# Changes to a minibinder against a Streptomyces MerR-family regulator

Target, a putative MerR-family transcriptional regulator from Streptomyces: MTTVSAARHRAGGSPRGGTSRPGPDERIAQVVAEALGSARTVLDPDALPGLGTTRLPFGDGRFDAAMMLCNAPGVPDALSRLGELRRVTRGPVVVLATDPSRVRSFWLDRYAPEVLAVEARRHPPIADLTAVLGGSAEVRSVPVPLDCTDTFDEAYYGRPEKLLDPSARQAGSAWSFVDDRVREEFDTTLRRELRSGEWDERFGHLRRRPVYEGSLVIVRAVP

Starting binder, a minibinder of 63 residues: MDLEIVGGGEYGQRYFAVNLLYRFKKGEISAEEVEKILEKLFKDSPKLYKYFRKKFEEIKKKK

Co-folded model of the target and the binder:
Amino acid sequence: MTTVSAARHRAGGSPRGGTSRPGPDERIAQVVAEALGSARTVLDPDALPGLGTTRLPFGDGRFDAAMMLCNAPGVPDALSRLGELRRVTRGPVVVLATDPSRVRSFWLDRYAPEVLAVEARRHPPIADLTAVLGGSAEVRSVPVPLDCTDTFDEAYYGRPEKLLDPSARQAGSAWSFVDDRVREEFDTTLRRELRSGEWDERFGHLRRRPVYEGSLVIVRAVP
Amino acid sequence: MDLEIVGGGEYGQRYFAVNLLYRFKKGEISAEEVEKILEKLFKDSPKLYKYFRKKFEEIKKKK
């Protein structure tokens, strides 16, 4: 029998882990800001009303820049959305993305490999993003600070105890698509290895690493 | 032309606010423009407005 504690439930406890979702870490957001350049009109297609399709209700070249944050769902929908962002944007299209080829290099692979397998499958290859966007494309790793204030898994690369809190594992993330057994085994195994010192023997150097260059990348494509 | 974000919901608007403050820090936009945009952007989000206004005031002090 596997049961998540009441804290995993949205009723009370600390589903926010000490804050509401704090939004972007300013250092990561600055990378995006630099990529947007001097653009004055910016499109982010997230939360646009009435979109059951990938077709955007704008003409060609309507915006100076566009950005896509927090990675798009599913490969075909993501690529179609990027094609539309390219169409409606006369300047850079900036994508803050997860590189699926780098996802399984994170220490979490030892404790929850099924989660990282799901995560890797949810993101298109970076080459597919650049192919759709065309033009001149640049891809760079985005350094994740040790005290990152965002809530994605690699934000906790040097703070494994934080990832044991269910509030650190966002609804709708890869964690939502694995069996309860996977989450329970992750919790049991990581707690044990933190207590015994085995996590620190293997990964403790990460507690002192000021930045982590993992799967988070930025793609900047100009026509 | 005025600085503008279309779409984004709360999360994208936070990224845009960081961009706005970054440009202000670099001297690319005026304090008056920042004030107007933050008020408009977070009209319905007083906690976020307070957060970014505080950051804005901190940058103003260093200038």
């Amino acid at each position: 029998m596997t049961t998540v504690s009441a804290a995993r439930h949205r009723a009370g406890g600390s589903p926010r882990g000490g804050t509401s979702r704090p939004g972007p870490d300013e250092r990561i957001a600055q990378v995006v800001a630099e990529a947007l350049g001097s653009a004055r009109t910016v499109l982010d297609p997230d939360a646009l009303p009435g979109l059951g399709t990938t077709r955007l209700p704008f003409g060609d070249g309507r915006f100076d820049a566009a950005m896509m944050l927090c990675n798009a769902p599913g490969v075909p929908d993501a690529l179609s959305r990027l094609g539309e962002l390219r169409r409606v944007t006369r300047g850079p299209v900036v994508v803050l993305a997860t590189d699926p080829s780098r996802v399984r290099s994170f220490w979490l692979d030892r404790y929850a490999p099924e989660v990282l397998a799901v995560e890797a499958r949810r993101h298109p290859p970076i080459a597919d993003l650049t192919a759709v966007l065309g033009g001149s494309a640049e891809v760079r790793s985005v350094p994740v600070p040790l005290d990152c204030t965002d809530t994605f898994d690699e934000a906790y690369y040097g703070r494994p105890e934080k990832l044991l809190d269910p509030s650190a594992r966002q609804a709708g993330s890869a964690w939502s698509f694995v069996d309860d057994r996977v989450r329970e085994e992750f919790d049991t195994t990581l707690r044990r290895e933190l207590r015994s010192g085995e996590w620190d023997e293997r990964f403790g150097h990460l507690r002192r690493r000021p930045v982590y260059e993992g799967s988070l990348v930025i793609v900047r494509a100009v026509p | 032309m005025d600085l503008e974000i279309v779409g984004g919901g709360e999360y994208g608007q936070r990224y845009f606010a960081v961009n706005l403050l970054y440009r202000f820090k670099k001297g690319e936009i005026s304090a008056e423009e920042v004030e107007k945009i933050l008020e408009k952007l977070f009209k319905d989000s007083p906690k976020l407005y307070k957060y970014f206004r505080k950051k804005f005031e901190e940058i103003k002090k260093k200038k």

The site includes a target strand running from Thr41 to Asp44, the helix from Glu26 to Leu36, and the loops around them. In the starting design, binder Glu4 and Val6 pair with that strand through backbone hydrogen bonds. The binder's first helix lies against the target helix and sets Tyr15 among target Pro24, Ala29, Val32, Met67, Leu69 and Leu96. Target Glu26, Arg40 and Arg62 form salt bridges with the binder. Every structure and outcome here is computed, and none rests on a binding measurement.

1. Y11E and F16E together rank far worse than the starting design. Binder Tyr11 originally lies against target Arg21 and Pro24 and hydrogen bonds to Asp150, while binder Phe16, on the same helix, covers target Val42. The changed binder cannot be placed reliably, so its contacts are unknown. A carboxylate is plausibly unwelcome both near an aspartate and against a valine, but either change could account for the loss. Neither is kept.

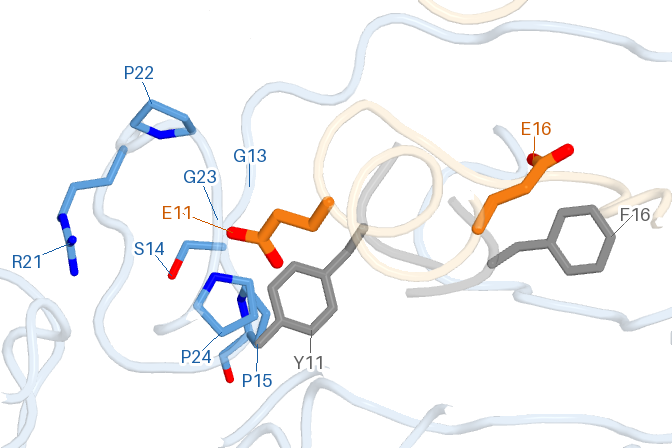
Y11E and F16E, with old side chains in gray, new ones in orange and target residues, including Arg21, Pro22 and Pro24, in blue. Dashes in these pictures mark polar contacts in a single prediction; the discussion ignores those that don't recur across predictions.

2. M1G with E4R comes out ahead of the starting design in the prediction and becomes the best design so far. Binder Gly1 retains the backbone hydrogen bond to target Arg40 but gives up methionine's contact with Thr41. On the binder strand, Arg4 keeps the backbone pairing and now rests on target Thr41, although it trades a salt bridge with target Arg62 for an encounter between like charges. Binder Val6 also loses touch with target Phe58. These contacts do not readily explain the gain.

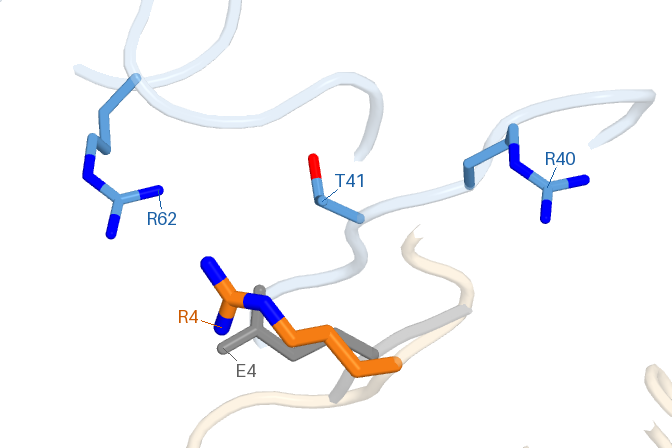
E4R beside target Arg40, Thr41 and Arg62.

3. G9M, E10F, F16V and R23E make a far poorer predicted binder than design 2, and all are dropped. No dependable bound structure emerges. Before the changes, binder Gly9 and Glu10 only graze the target, whereas binder Arg23 lies on target Ser38 and hydrogen bonds to the backbone of Gly37 and Ala39. Glutamate cannot donate such bonds, and a valine at binder position 16 may be too short to cover target Val42. Either could matter, as could the loss of a flexible loop glycine.

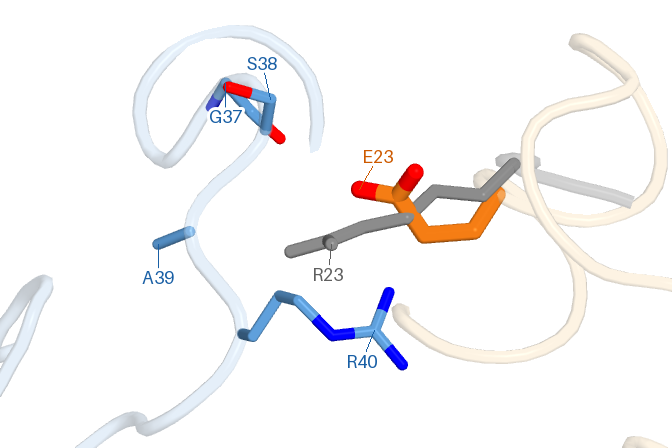
R23E laid onto the earlier design's pose, with target Gly37, Ser38, Ala39 and Arg40.

4. With D2Y, G8N, E10L and F16M, the design falls far behind design 2 in the prediction and is set aside. Its position on the target is uncertain. Binder Asp2 and Glu10 have little contact to lose, but the backbone of binder Gly8 bonds to target Asp44 and Asp46, and asparagine may disturb that loop. As in designs 1 and 3, binder Phe16 is replaced. This suggests that its ring matters against target Val42, though none of these designs changes it alone.

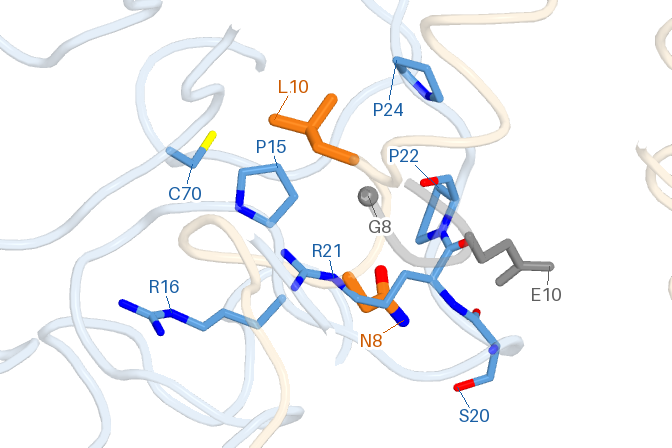
G8N and E10L laid onto the earlier design's pose, with target residues including Arg16, Arg21, Pro24 and Cys70.

5. N19H ranks better than design 2 and is carried forward. On the binder's first helix, Asn19 lies against target Ala33, and histidine keeps that contact while also reaching Leu36. The larger, flat ring probably covers this nonpolar end of the target helix more fully. Elsewhere, binder Tyr11 gains contact with target Leu69, while binder Arg14 and Arg23 lose hydrogen bonds to the backbone of target Arg21 and Gly37, respectively.

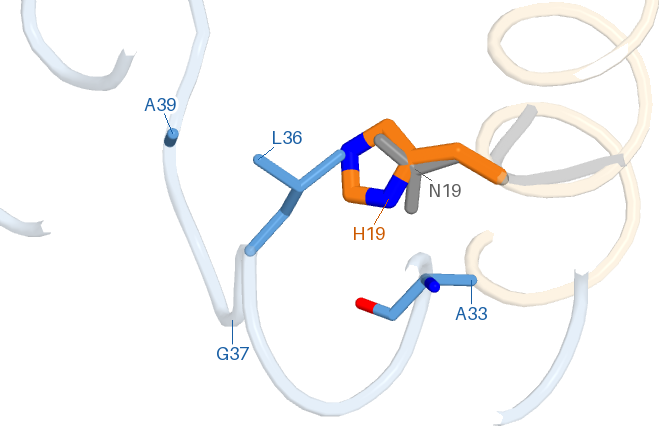
N19H among target Ala33, Leu36, Gly37 and Ala39.

6. L3I and R4E give a better predicted binder than design 5, and both stay. Binder Ile3 rests on target Arg40, as leucine does. Restoring binder Glu4 gives up contact with target Thr41 but recovers the salt bridge to Arg62, and binder His19 and Glu28 gain contact with target Ala39 and a hydrogen bond to Ser38, respectively. Relief of charge repulsion is a plausible reason for the gain. If so, design 2 may owe its advantage to M1G, but neither pair of changes is separated.

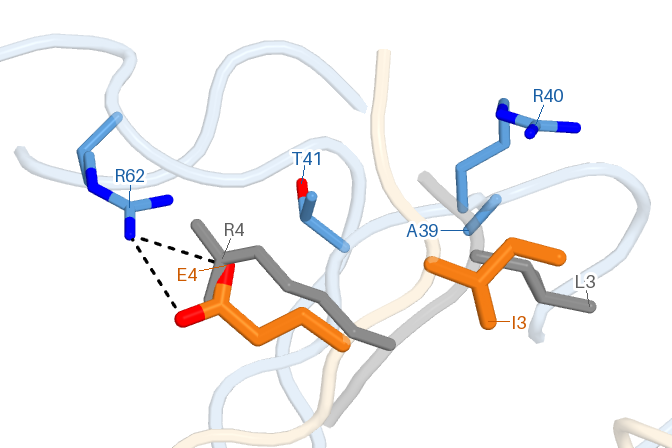
R4E and L3I with target Ala39, Arg40, Thr41 and Arg62.

7. K55Q ranks about level with design 6, which remains the best design so far. Lys55, on the binder's third helix, forms a salt bridge with target Glu26, whereas glutamine finds no lasting partner on the target. The ion pair appears to add little, as is common when water competes for charged groups.

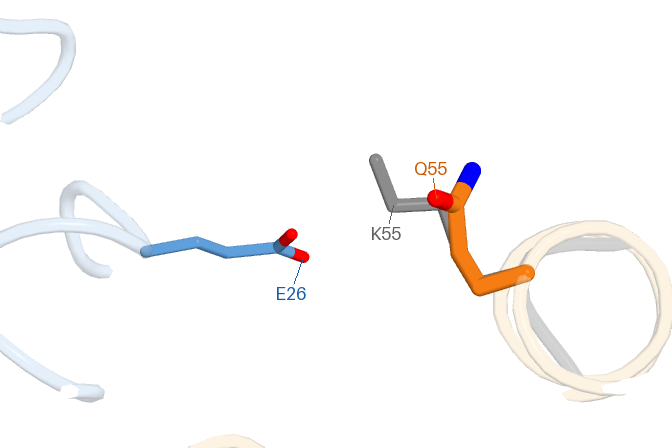
K55Q and target Glu26.

8. G9S leaves the prediction essentially where design 6 has it and is not adopted. Gly9, in the loop between the binder's strand and first helix, only brushes target Asp46 and Ala47. Serine adds a hydrogen bond to that aspartate, which may do no more than repay the cost of displacing water and restricting the loop.

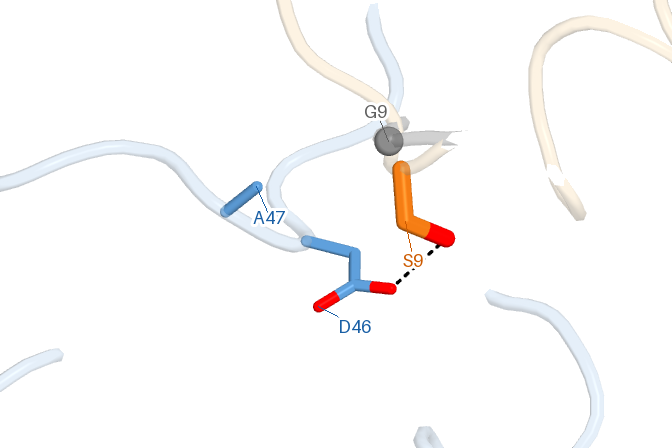
G9S next to target Asp46 and Ala47.

9. E28D comes out about even with design 6, so glutamate stays. Binder Glu28 reaches from a loop to hydrogen bond with target Ser38. Aspartate, shorter by a carbon, loses that bond and makes only glancing contact with target Arg40. The bond therefore seems dispensable.

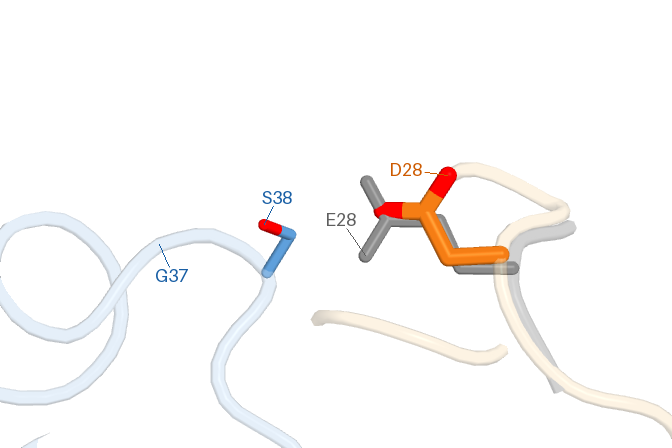
E28D with target Gly37 and Ser38.

10. G8K ranks worse than design 6 and is discarded. Binder Gly8 extends the strand pairing through backbone hydrogen bonds to target Asp44 and Asp46. Lysine loses these and merely skims target Ala47, forming no salt bridge despite the nearby acids. A new contact between binder Glu4 and target Thr41 does not make up the difference. The long side chain probably keeps the loop from sitting close to the target backbone.

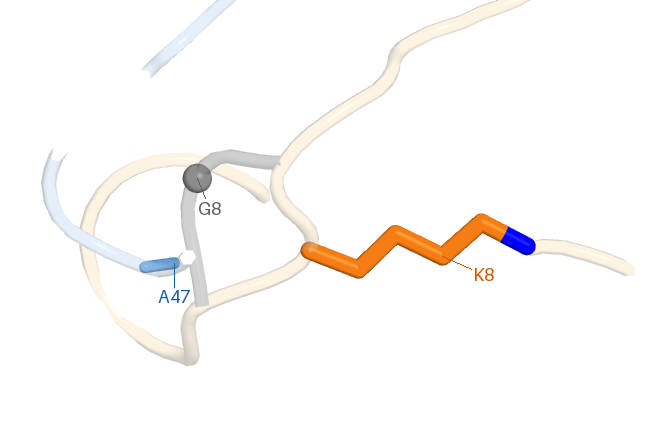
G8K near target Ala47, with the old binder laid onto the new pose.

11. G8S, Y11R, R23M and E28Y together come out ahead of design 6 in the prediction, making this the best design so far. Binder Ser8 loses the backbone bond to target Asp46 but, unlike lysine, keeps the bond to Asp44 and nestles against that residue. Binder Ile5 now meets target Asp44 too, and binder Gly7 pairs with the backbone of target Ala47. Binder Arg11 stays on target Pro24, replaces tyrosine's hydrogen bond to Asp150 with a salt bridge, bonds to Asn71 and touches Ala72, while a bond to the Ala6 backbone goes. Binder Met23 remains on target Ser38, shedding a bond to the Ala39 backbone along with a positive charge close to Arg40. Binder Tyr28 lies across target Gly37 and Ser38 in place of glutamate's hydrogen bond, and binder His19 loses some contact with that loop. Better charge matching and broader coverage of the loop may both help, but no single change can be credited.

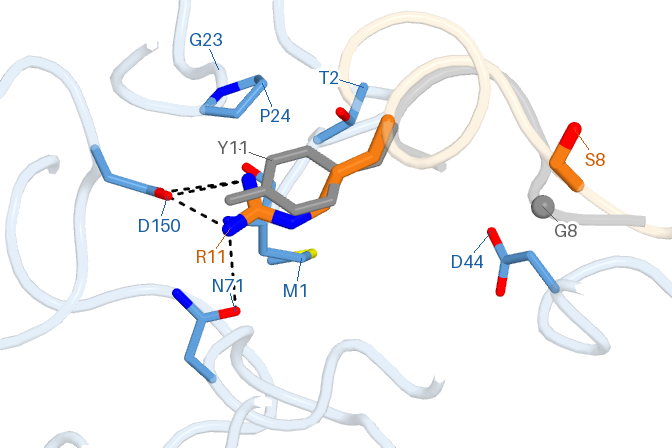
Y11R and G8S with target residues including Pro24, Asp44, Asn71 and Asp150.

12. G1E is about as good a predicted binder as design 11 and is not kept. Glycine and glutamate at the binder's N terminus make the same backbone hydrogen bond to target Arg40. The new carboxylate finds no salt bridge, which fits the unchanged ranking.

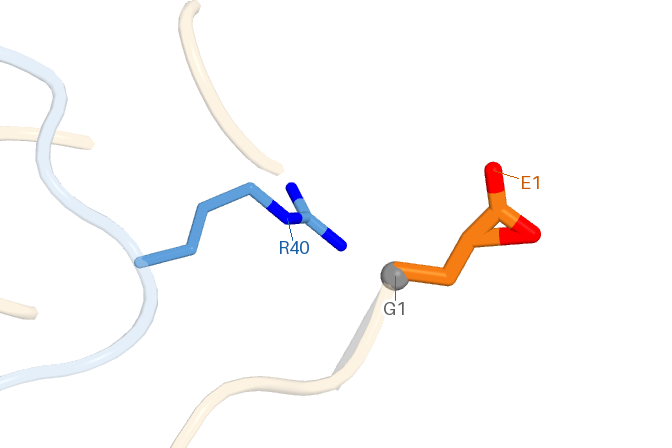
G1E beside target Arg40.

13. R11H with I29V ranks alongside design 11, which stays the best design so far. Binder His11 still lies on target Pro24 but lacks arginine's interactions with Asn71, Ala72 and Asp150. Binder position 29 scarcely reaches target Arg40 with either side chain. Unless valine offsets a loss, the extra contacts of arginine seem to count for little, which cautions against attributing the gain in design 11 to them.

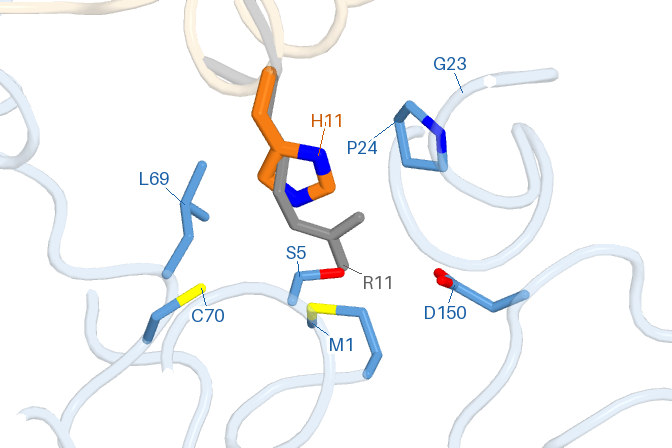
R11H with target residues including Pro24, Leu69, Cys70 and Asp150.

14. D2K, I5F, G9S and K47E come out neither ahead of nor behind design 11, and none is carried forward. On the binder strand, Phe5 adds target Val42 and Met67 to the existing Asp44 contact, and binder Glu47 forms a salt bridge with target Arg21. However, binder Lys2 brings a positive charge near target Arg62, and binder Gly7 and Ser8 lose their backbone bonds to target Ala47 and Asp44. Binder Ser9 makes only faint contact. The gains and losses may cancel.

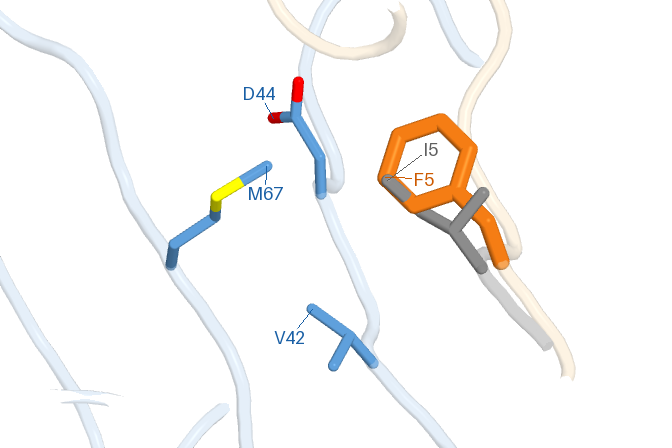
I5F among target Val42, Asp44 and Met67.

15. R14G and E33S rank much the same as design 11 and are not retained. Without its side chain, binder position 14 loses most of its contact with target Pro24. On the binder's second helix, Ser33 gives up glutamate's salt bridge to target Arg40. Nearby, binder Arg11 exchanges its salt bridge to target Asp150 for contacts with Leu69, binder Leu48 meets target Pro22, and binder Val18 leaves target Glu26. The removed side chains either contribute little or are compensated by these shifts.

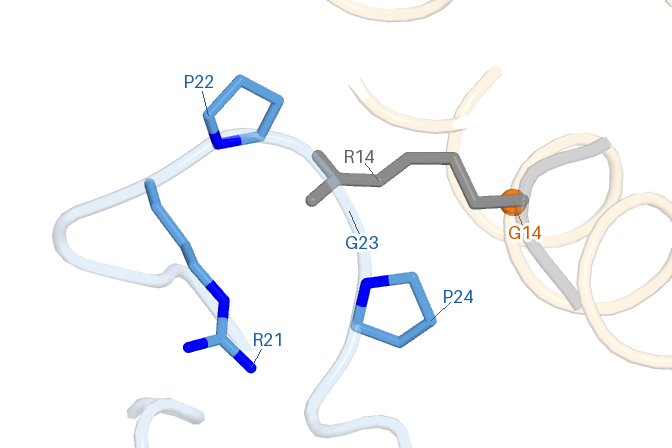
R14G with target Arg21, Pro22, Gly23 and Pro24.

16. Y22R ties roughly with design 11 in the prediction, so tyrosine stays. On the binder's first helix, Tyr22 covers target Ala33, Glu34 and Gly37, and arginine keeps all but Gly37. Binder Val18 gains contact with target Gln30, while binder His19 loses its bond to the target Ala33 backbone and binder Tyr28 leaves target Gly37. The long aliphatic stem of arginine can probably stand in for much of the ring.

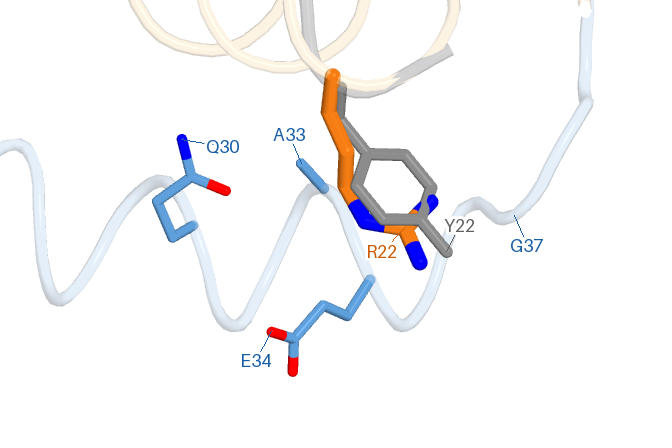
Y22R with target Gln30, Ala33, Glu34 and Gly37.

Design 11 is the best overall. It ranks far better than the starting design, and its interface is predicted with confidence. It carries M1G, L3I, G8S, Y11R, N19H, R23M and E28Y.

Final binder: GDIEIVGSGERGQRYFAVHLLYMFKKGYISAEEVEKILEKLFKDSPKLYKYFRKKFEEIKKKK

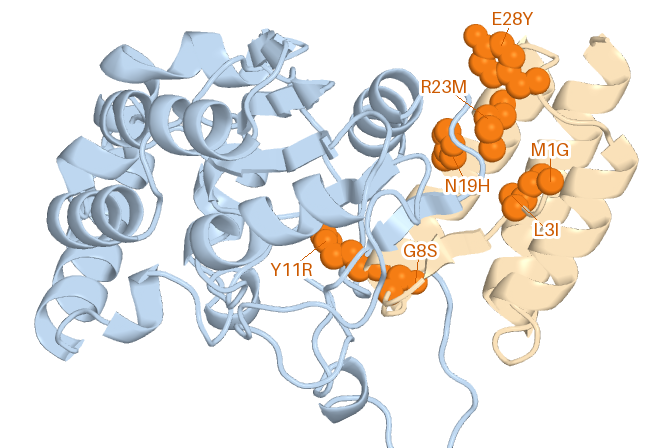
The whole final complex, with the target in pale blue, the binder in pale orange and side chains that differ from the start as orange spheres.

The predictions favor a binder that pairs a strand with the target backbone from Arg40 to Asp44 and lays a helix over the neighboring nonpolar surface. Binder Glu4 and Val6 carry the pairing, with the acid facing target Arg62 and the valine against target Leu43, Phe58 and Phe63. On the binder helix, aromatic Tyr15 sits in a hydrophobic patch and Phe16 covers target Val42. The case for binder Val6 and Tyr15 rests on contacts alone, since neither is varied. Binder His19, which reaches target Leu36, is the only gain traced to a single change.

The predictions also favor a small residue, glycine or serine, at binder position 8, preserving the backbone bond to target Asp44. Uncharged binder Met23 and Tyr28 appear to suit the target loop around Ser38, though they arrive with other changes. Binder position 11 accepts tyrosine, arginine or histidine against target Pro24, and binder position 22 accepts tyrosine or arginine. Salt bridges from binder positions 11, 33 and 55 appear optional. Lysine at binder position 8 is best avoided. So, on the less certain evidence of combined changes, are the replacement of binder Phe16 and acids at binder positions 11 and 23.